The target is Secreted and transmembrane protein 1 from Muroidea: MLTCSLASSVPAPRILSTLLLLAASLNAQNEIWDSPSCTEDVVSVLRGSPAVMACNISNAFTDVSIRLIAGGQDRTIFKEMPPGLFSRGGWQLQIQGGQAQLVIQDAQDAHAGLYFWQLHGRQRENKNITLNVSHRAQ

The starting binder was a nanobody, numbered here sequentially along its chain: QVQLVESGGALVQPGGSLRLSCAASGFAVSERSMRWYRQAPGKEREWVAGMSPDDDYKSYEDSVKGRFTISRDDARNTVYLQMNSLKPEDTAVYYCNVSLEEDYWGQGTQVTVSS

Computed backbone of the complex, before any changes:
Amino acid sequence: MLTCSLASSVPAPRILSTLLLLAASLNAQNEIWDSPSCTEDVVSVLRGSPAVMACNISNAFTDVSIRLIAGGQDRTIFKEMPPGLFSRGGWQLQIQGGQAQLVIQDAQDAHAGLYFWQLHGRQRENKNITLNVSHRAQ
Amino acid sequence: QVQLVESGGALVQPGGSLRLSCAASGFAVSERSMRWYRQAPGKEREWVAGMSPDDDYKSYEDSVKGRFTISRDDARNTVYLQMNSLKPEDTAVYYCNVSLEEDYWGQGTQVTVSS
Repeated sequence: MLTCSLASSVPAPRILSTLLLLAASLNAQNEIWDSPSCTEDVVSVLRGSPAVMACNISNAFTDVSIRLIAGGQDRTIFKEMPPGLFSRGGWQLQIQGGQAQLVIQDAQDAHAGLYFWQLHGRQRENKNITLNVSHRAQ
Repeated sequence: QVQLVESGGALVQPGGSLRLSCAASGFAVSERSMRWYRQAPGKEREWVAGMSPDDDYKSYEDSVKGRFTISRDDARNTVYLQMNSLKPEDTAVYYCNVSLEEDYWGQGTQVTVSS
């Protein structure tokens, strides 16, 4: 948790400055860029353990898509999902504001592979996260 | 050409209902995520509801949950927003939206909730 959450919370003190309020109004456009950031490029877990992958952007998500590429297969897990909480086949996707989190409560070999994320806020940006599922530590 | 045309906005009393329509052309509403936004005077445009093309997943902004329902009619290539238990704070121009190679918006339809 590098605190890169969408909680770019705007402190209340900014409302005490007229110039700051005007800058804040114009700075809605500083969020012109989503500036996507994901957790580690590689997530490694033991088989049977939870796995968590997360990506954040500076703006609210319009939608998120996730595909799993494993063994030469390309599977769509979630397609253009709106903000919300969704579950499919052992994957749970939560999208709130500019935060998106994919949780696998019980990671198995079938979950291992390259997760191709399409992060759609004001732009569309792609991010990859590899999930390794090992049987033993070493 | 991609085109979105909203309709159904009206003046209504608090507690009333309206159904908005978004007629789409140039793409199939069943194949893309479809969204409703609204913009009240002096405020930023805000997301209201959306639906995924897969398995008809739907989601709503907290203040409209339980009152608004998004749906689509694939044969008419139209998306709807059923709005029940309307409140004055729902007063806004409502926009339909799809994101293809770029974002497309309709011209909007005015909803006014006033006693």

All structures and effects on binding described here were computed, and none was measured by experiment.

The first round changed the binder's Asp103 to Asn in CDR3, where the aspartate only grazed the target's His120. This variant was predicted to bind far less well than the starting design. No reliable pose was found for it. The substitution removed a negative charge while keeping nearly the same shape, so the charge may have mattered, though so faint a contact does not explain the loss.

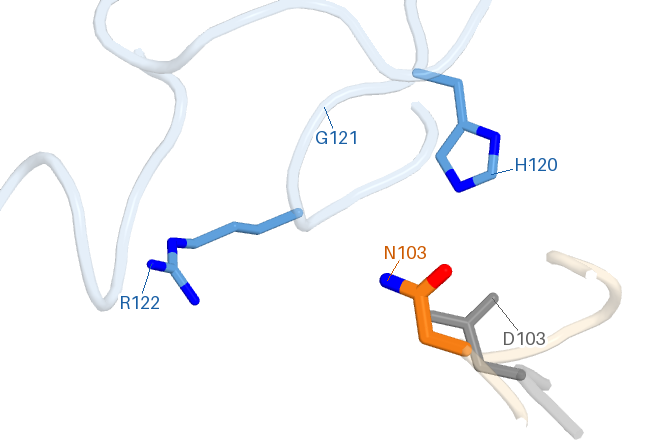
Asp103 to Asn near the target's His120, Gly121 and Arg122, with the old side chain gray, the new one orange and target residues blue. In every panel, a dashed line is a polar contact in that particular model; the text follows the consensus of the predictions, so the two can differ.

The next round changed Ser52 to Ala in CDR2, where the serine lay against the target's Met81. The variant was predicted to perform far better than the starting design, and it became the best design so far. Alanine kept the contact with Met81, and the binder's neighboring Pro53 gained one with the target's Glu80. A hydroxyl with no hydrogen-bond partner on the target is costly to bury, so a plain methyl group probably suited the methionine better.

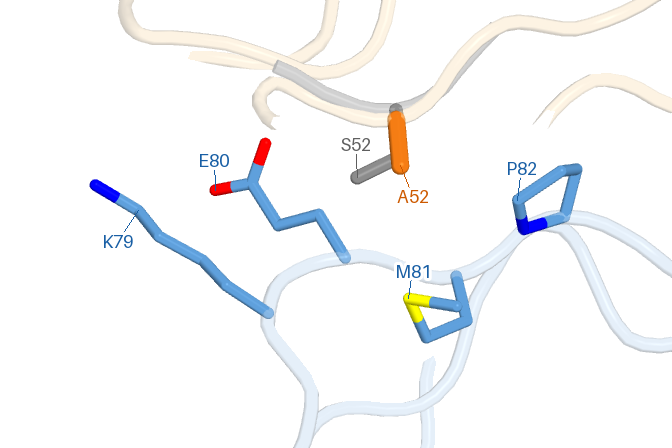
Ser52 to Ala, with the target's Lys79, Glu80, Met81 and Pro82.

With Ala52 carried forward, Ser99 to Phe was tried in CDR3, where the serine's backbone formed a hydrogen bond with the target's Arg124. Under this substitution, predicted binding was much worse. The ring rested on the target's His120 and Arg124, but the hydrogen bond was gone. Making room for the ring may have displaced the backbone, at a cost the new packing did not repay.

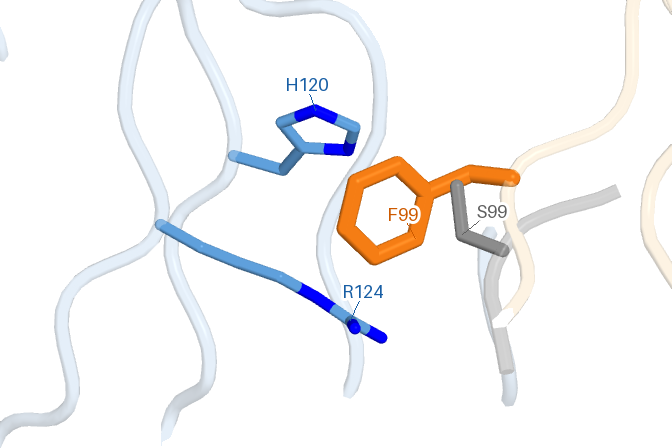
Ser99 to Phe, with the target's His120 and Arg124.

Ser33 to Arg was examined next. This CDR1 serine sat against the target's Glu80 and was hydrogen-bonded to it through both its own backbone and the glutamate's. Modelled binding was greatly diminished, and the variant could not be placed on the target with confidence. Arginine might seem a natural partner for glutamate, but such close backbone contacts probably left no space for a long side chain.

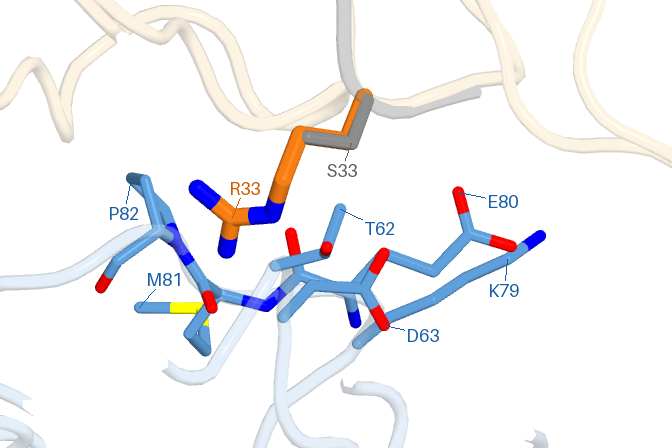
Ser33 to Arg, overlaid on the earlier pose, with the target's Thr62, Asp63 and Lys79 through Pro82.

The following round changed Arg32 to Lys, also in CDR1. The arginine packed against the target's Glu80 and formed a salt bridge with it, while lying near the like charge of the target's Arg124. The variant showed reduced predicted binding. Lysine kept the salt bridge and escaped the nearby positive charge, but it lost the packing. This suggested that arginine's broad, flat guanidinium group contributed something beyond charge.

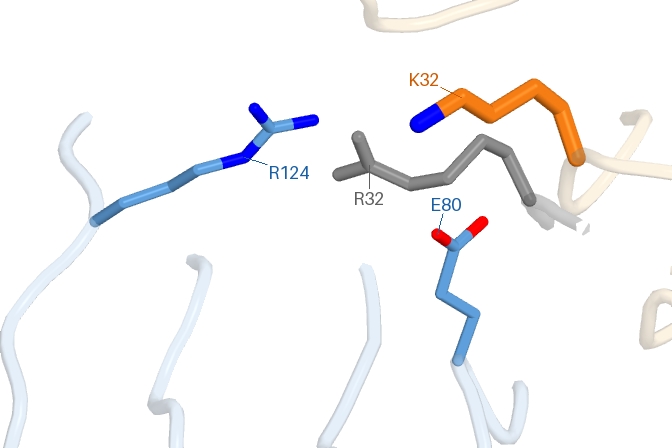
Arg32 to Lys, with the target's Glu80 and Arg124.

Arg32 to His then put a ring in place of the same partner of Glu80. The binder carrying it was predicted to fall far short of the best design so far. Histidine, shorter and mostly uncharged at neutral pH, only brushed Glu80 and made no salt bridge. Taken with the lysine result, this implied that the salt bridge mattered most and that packing added to it.

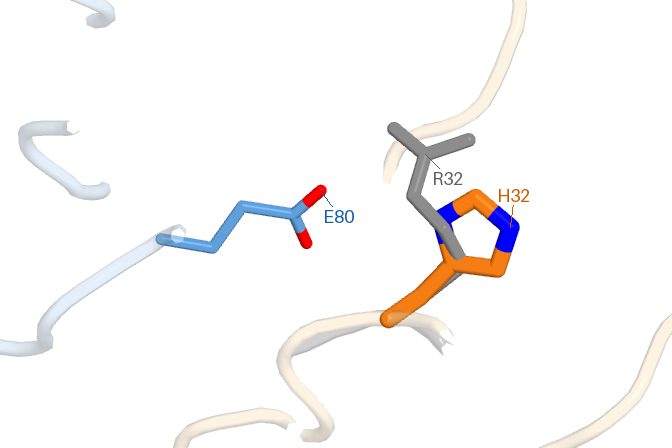
Arg32 to His beside the target's Glu80, with the earlier binder overlaid on the new pose.

Back in CDR3, a round changed Leu100 to Phe. The leucine's contribution was a hydrogen bond from its backbone to the target's Arg124. The variant was predicted to perform much worse against the target. That hydrogen bond survived and the ring made no new contact, so the contacts did not account for the result.

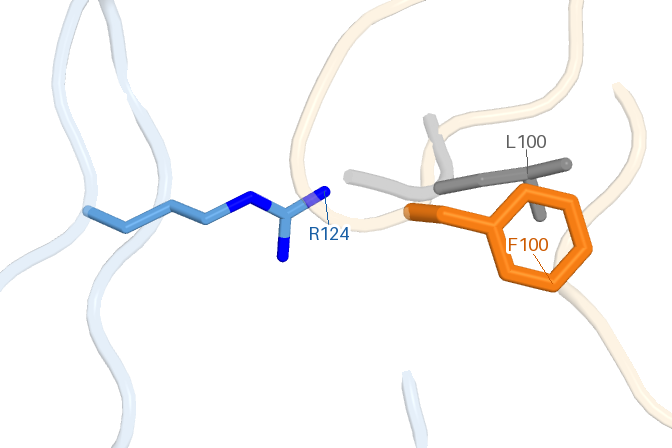
Leu100 to Phe, with the target's Arg124.

Tyr57 to Arg came next, in CDR2. The tyrosine lay on the target's Met81 and Phe86 and formed a hydrogen bond with the backbone of Ser87. With arginine there, computed binding was far worse, and no dependable pose emerged. A flexible, charged side chain was probably a poor replacement for a ring on this nonpolar patch, especially with the target's Arg88 close by.

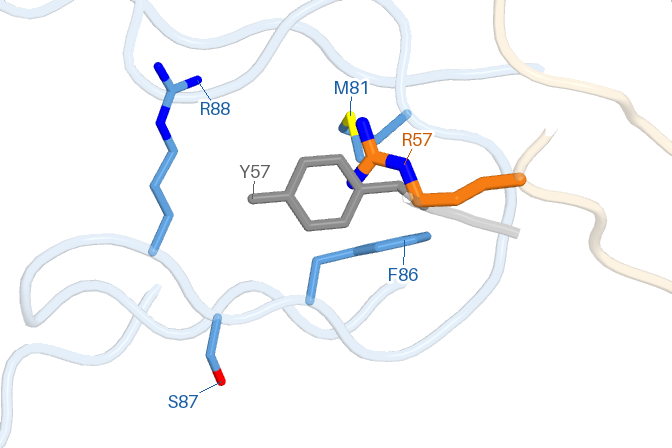
Tyr57 to Arg, with the target's Met81, Phe86, Ser87 and Arg88.

Two positions along, Ser59 to Leu was examined. The serine formed a hydrogen bond with the backbone of the target's Pro83 and touched Phe86. Predicted binding was sharply diminished, and the model did not settle on a convincing complex. Although the neighbors were nonpolar, leucine could not supply the hydroxyl's hydrogen bond and may have been too bulky.

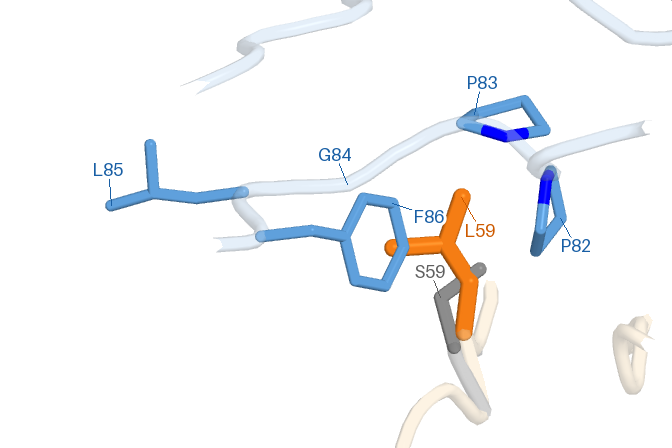
Ser59 to Leu, overlaid on the earlier pose, with the target's Pro82 through Phe86.

Another round changed Ser59 to Arg, offering a long, charged side chain where the serine met Pro83 and Phe86. This variant showed greatly reduced predicted binding and likewise lacked a reliable pose. Arginine can donate hydrogen bonds, but its donors lie much farther from the backbone than serine's, and it probably could not fit so near the target's loop.

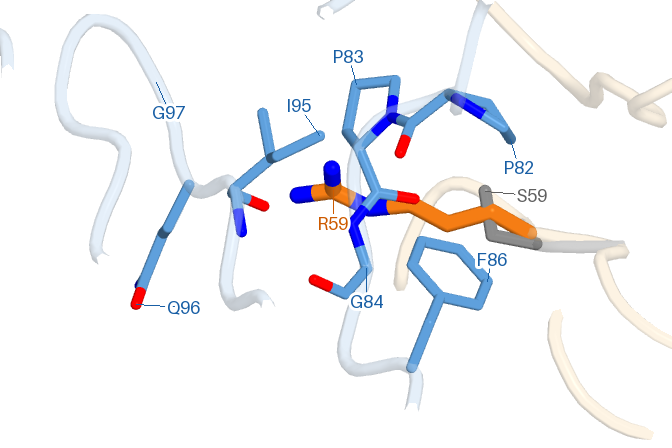
Ser59 to Arg, overlaid on the earlier pose, with the target's Pro82, Pro83, Gly84, Phe86 and Ile95 through Gly97.

Tyr57 to Phe removed just the hydroxyl from the ring that covered the target's Met81 and Phe86 and was hydrogen-bonded to the Ser87 backbone. The binder carrying it was predicted to outperform the best design so far, and it took that design's place. The hydrogen bond was lost, but the ring now packed against the target's Phe78 and Arg88 as well as Met81 and Phe86. The binder's Asp54 also gained a salt bridge with Arg88. Without its hydroxyl the ring apparently settled more fully into the patch, which would fit with the earlier arginine result if an aromatic surface was what counted here.

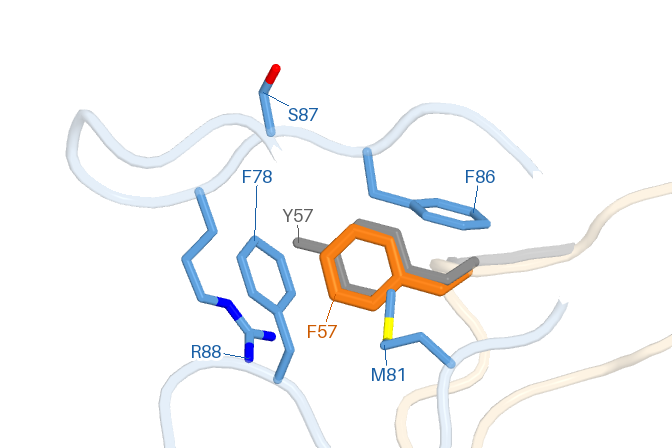
Tyr57 to Phe, with the target's Phe78, Met81, Phe86, Ser87 and Arg88.

On the design with both Ala52 and Phe57, the next round changed Ser33 to Trp. The serine still held the target's Glu80 through close packing and hydrogen bonds. The variant was predicted to perform far worse, and its placement on the target was uncertain. Tryptophan and arginine differ in chemistry but are both large, which pointed to crowding as the likely problem at this position.

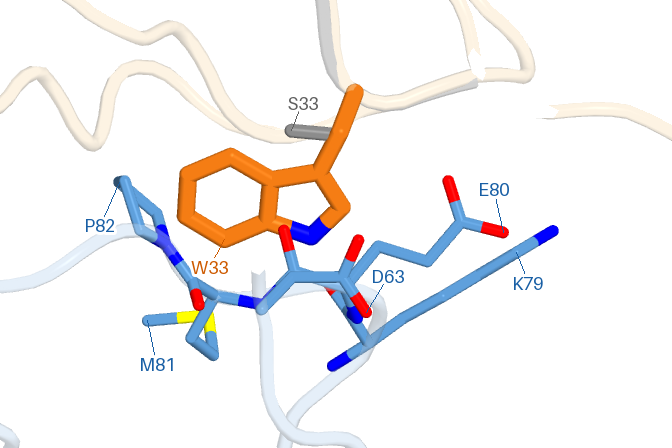
Ser33 to Trp, overlaid on the earlier pose, with the target's Asp63 and Lys79 through Pro82.

Arg35 to Tyr followed, at the end of CDR1, where the arginine lay against the target's Thr62 and formed a salt bridge with Asp63. Under this substitution, modelled binding was much worse. Tyrosine made a hydrogen bond to the Thr62 backbone and packed on Thr62 and Pro82. Elsewhere, the binder's Arg32 gained packing on Glu80 and its Ser99 a hydrogen bond to His120, while Phe57 lost touch with Phe78. The new contacts seemingly could not make up for losing the salt bridge and part of the aromatic packing.

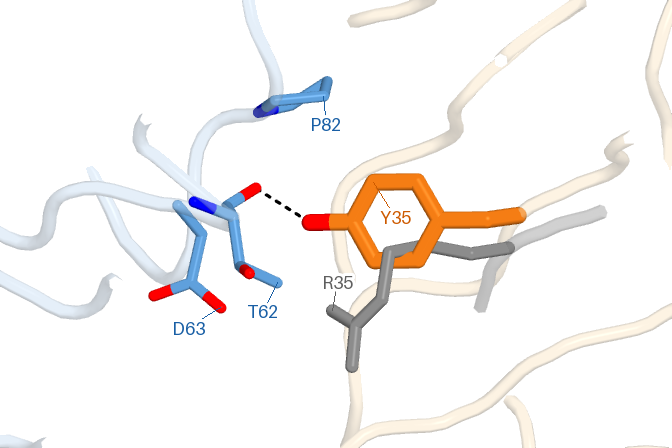
Arg35 to Tyr, with the target's Thr62, Asp63 and Pro82.

Ser59 to Asp was then examined, placing a short acidic side chain where the serine bonded to the Pro83 backbone and touched Phe86. Predicted binding was greatly diminished, with no trustworthy pose. Proline's backbone can only accept a hydrogen bond, and a charged aspartate has none to donate. Together with leucine and arginine, this suggested that the site needed a donor that was also small.

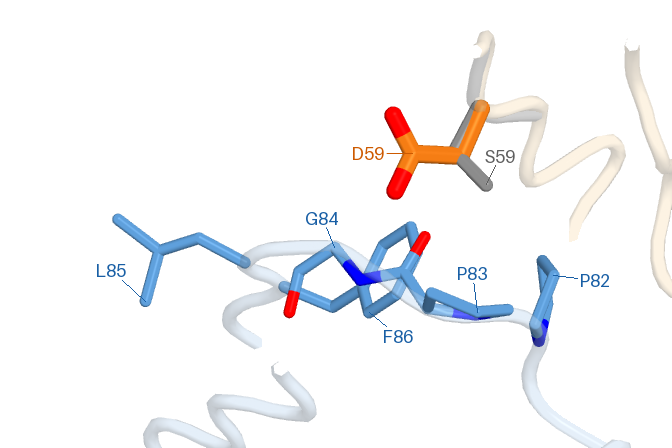
Ser59 to Asp, overlaid on the earlier pose, with the target's Pro82 through Phe86.

A further round changed Ala52 to Gly. In the best design so far, the alanine made only light contact with the target's Lys79, Glu80, Met81 and Pro82. The variant showed far weaker predicted binding and gave no well-defined complex. Removing the methyl group may have left a gap or made CDR2 too flexible. Both serine and glycine fared worse than alanine, consistent with a preference for a small nonpolar side chain.

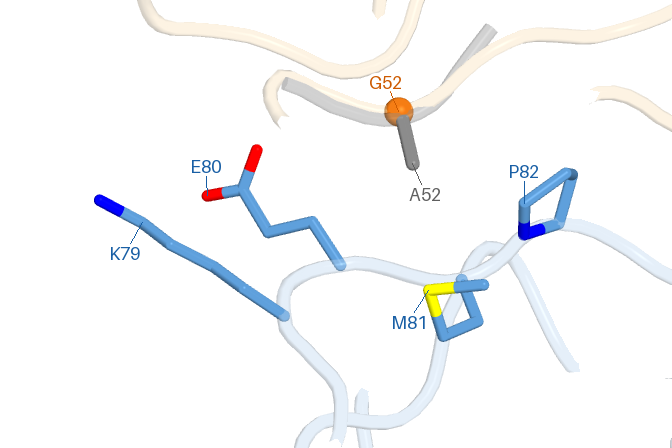
Ala52 to Gly, with the target's Lys79, Glu80, Met81 and Pro82.

The best design overall carried Ser52 to Ala and Tyr57 to Phe. It had a confidently modelled interface and was predicted to bind far better than the starting nanobody.

Its sequence was: QVQLVESGGALVQPGGSLRLSCAASGFAVSERSMRWYRQAPGKEREWVAGMAPDDDFKSYEDSVKGRFTISRDDARNTVYLQMNSLKPEDTAVYYCNVSLEEDYWGQGTQVTVSS

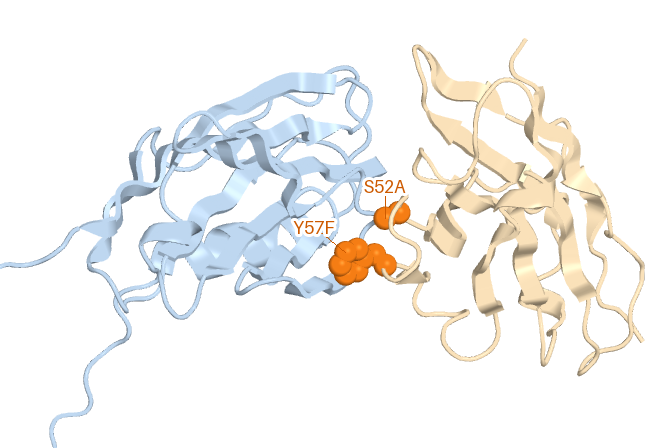
The final complex, with the target pale blue, the binder pale orange and the side chains that differ from the start as orange spheres.

The predictions favored a binder that gripped the target's Lys79 to Pro83 loop and covered the adjoining patch of Phe78, Met81 and Phe86. That called for phenylalanine at binder position 57 and alanine at 52, with Pro53 and the framework's Trp47 resting on the loop. Around this core, the favored design paired the binder's Arg32 with the target's Glu80, Arg35 with Asp63, and Asp54 with Arg88. Small serines suited positions 33 and 59, where hydrogen bonds reached the target's backbone, while the backbone of Ser99 and Leu100 held the target's Arg124.

The predictions argued against bulky side chains at 33, 59 and 99, charge at 57 or 59, glycine at 52, and replacing the arginines at 32 and 35. They also favored keeping Leu100 and Asp103, for reasons the contacts left unclear.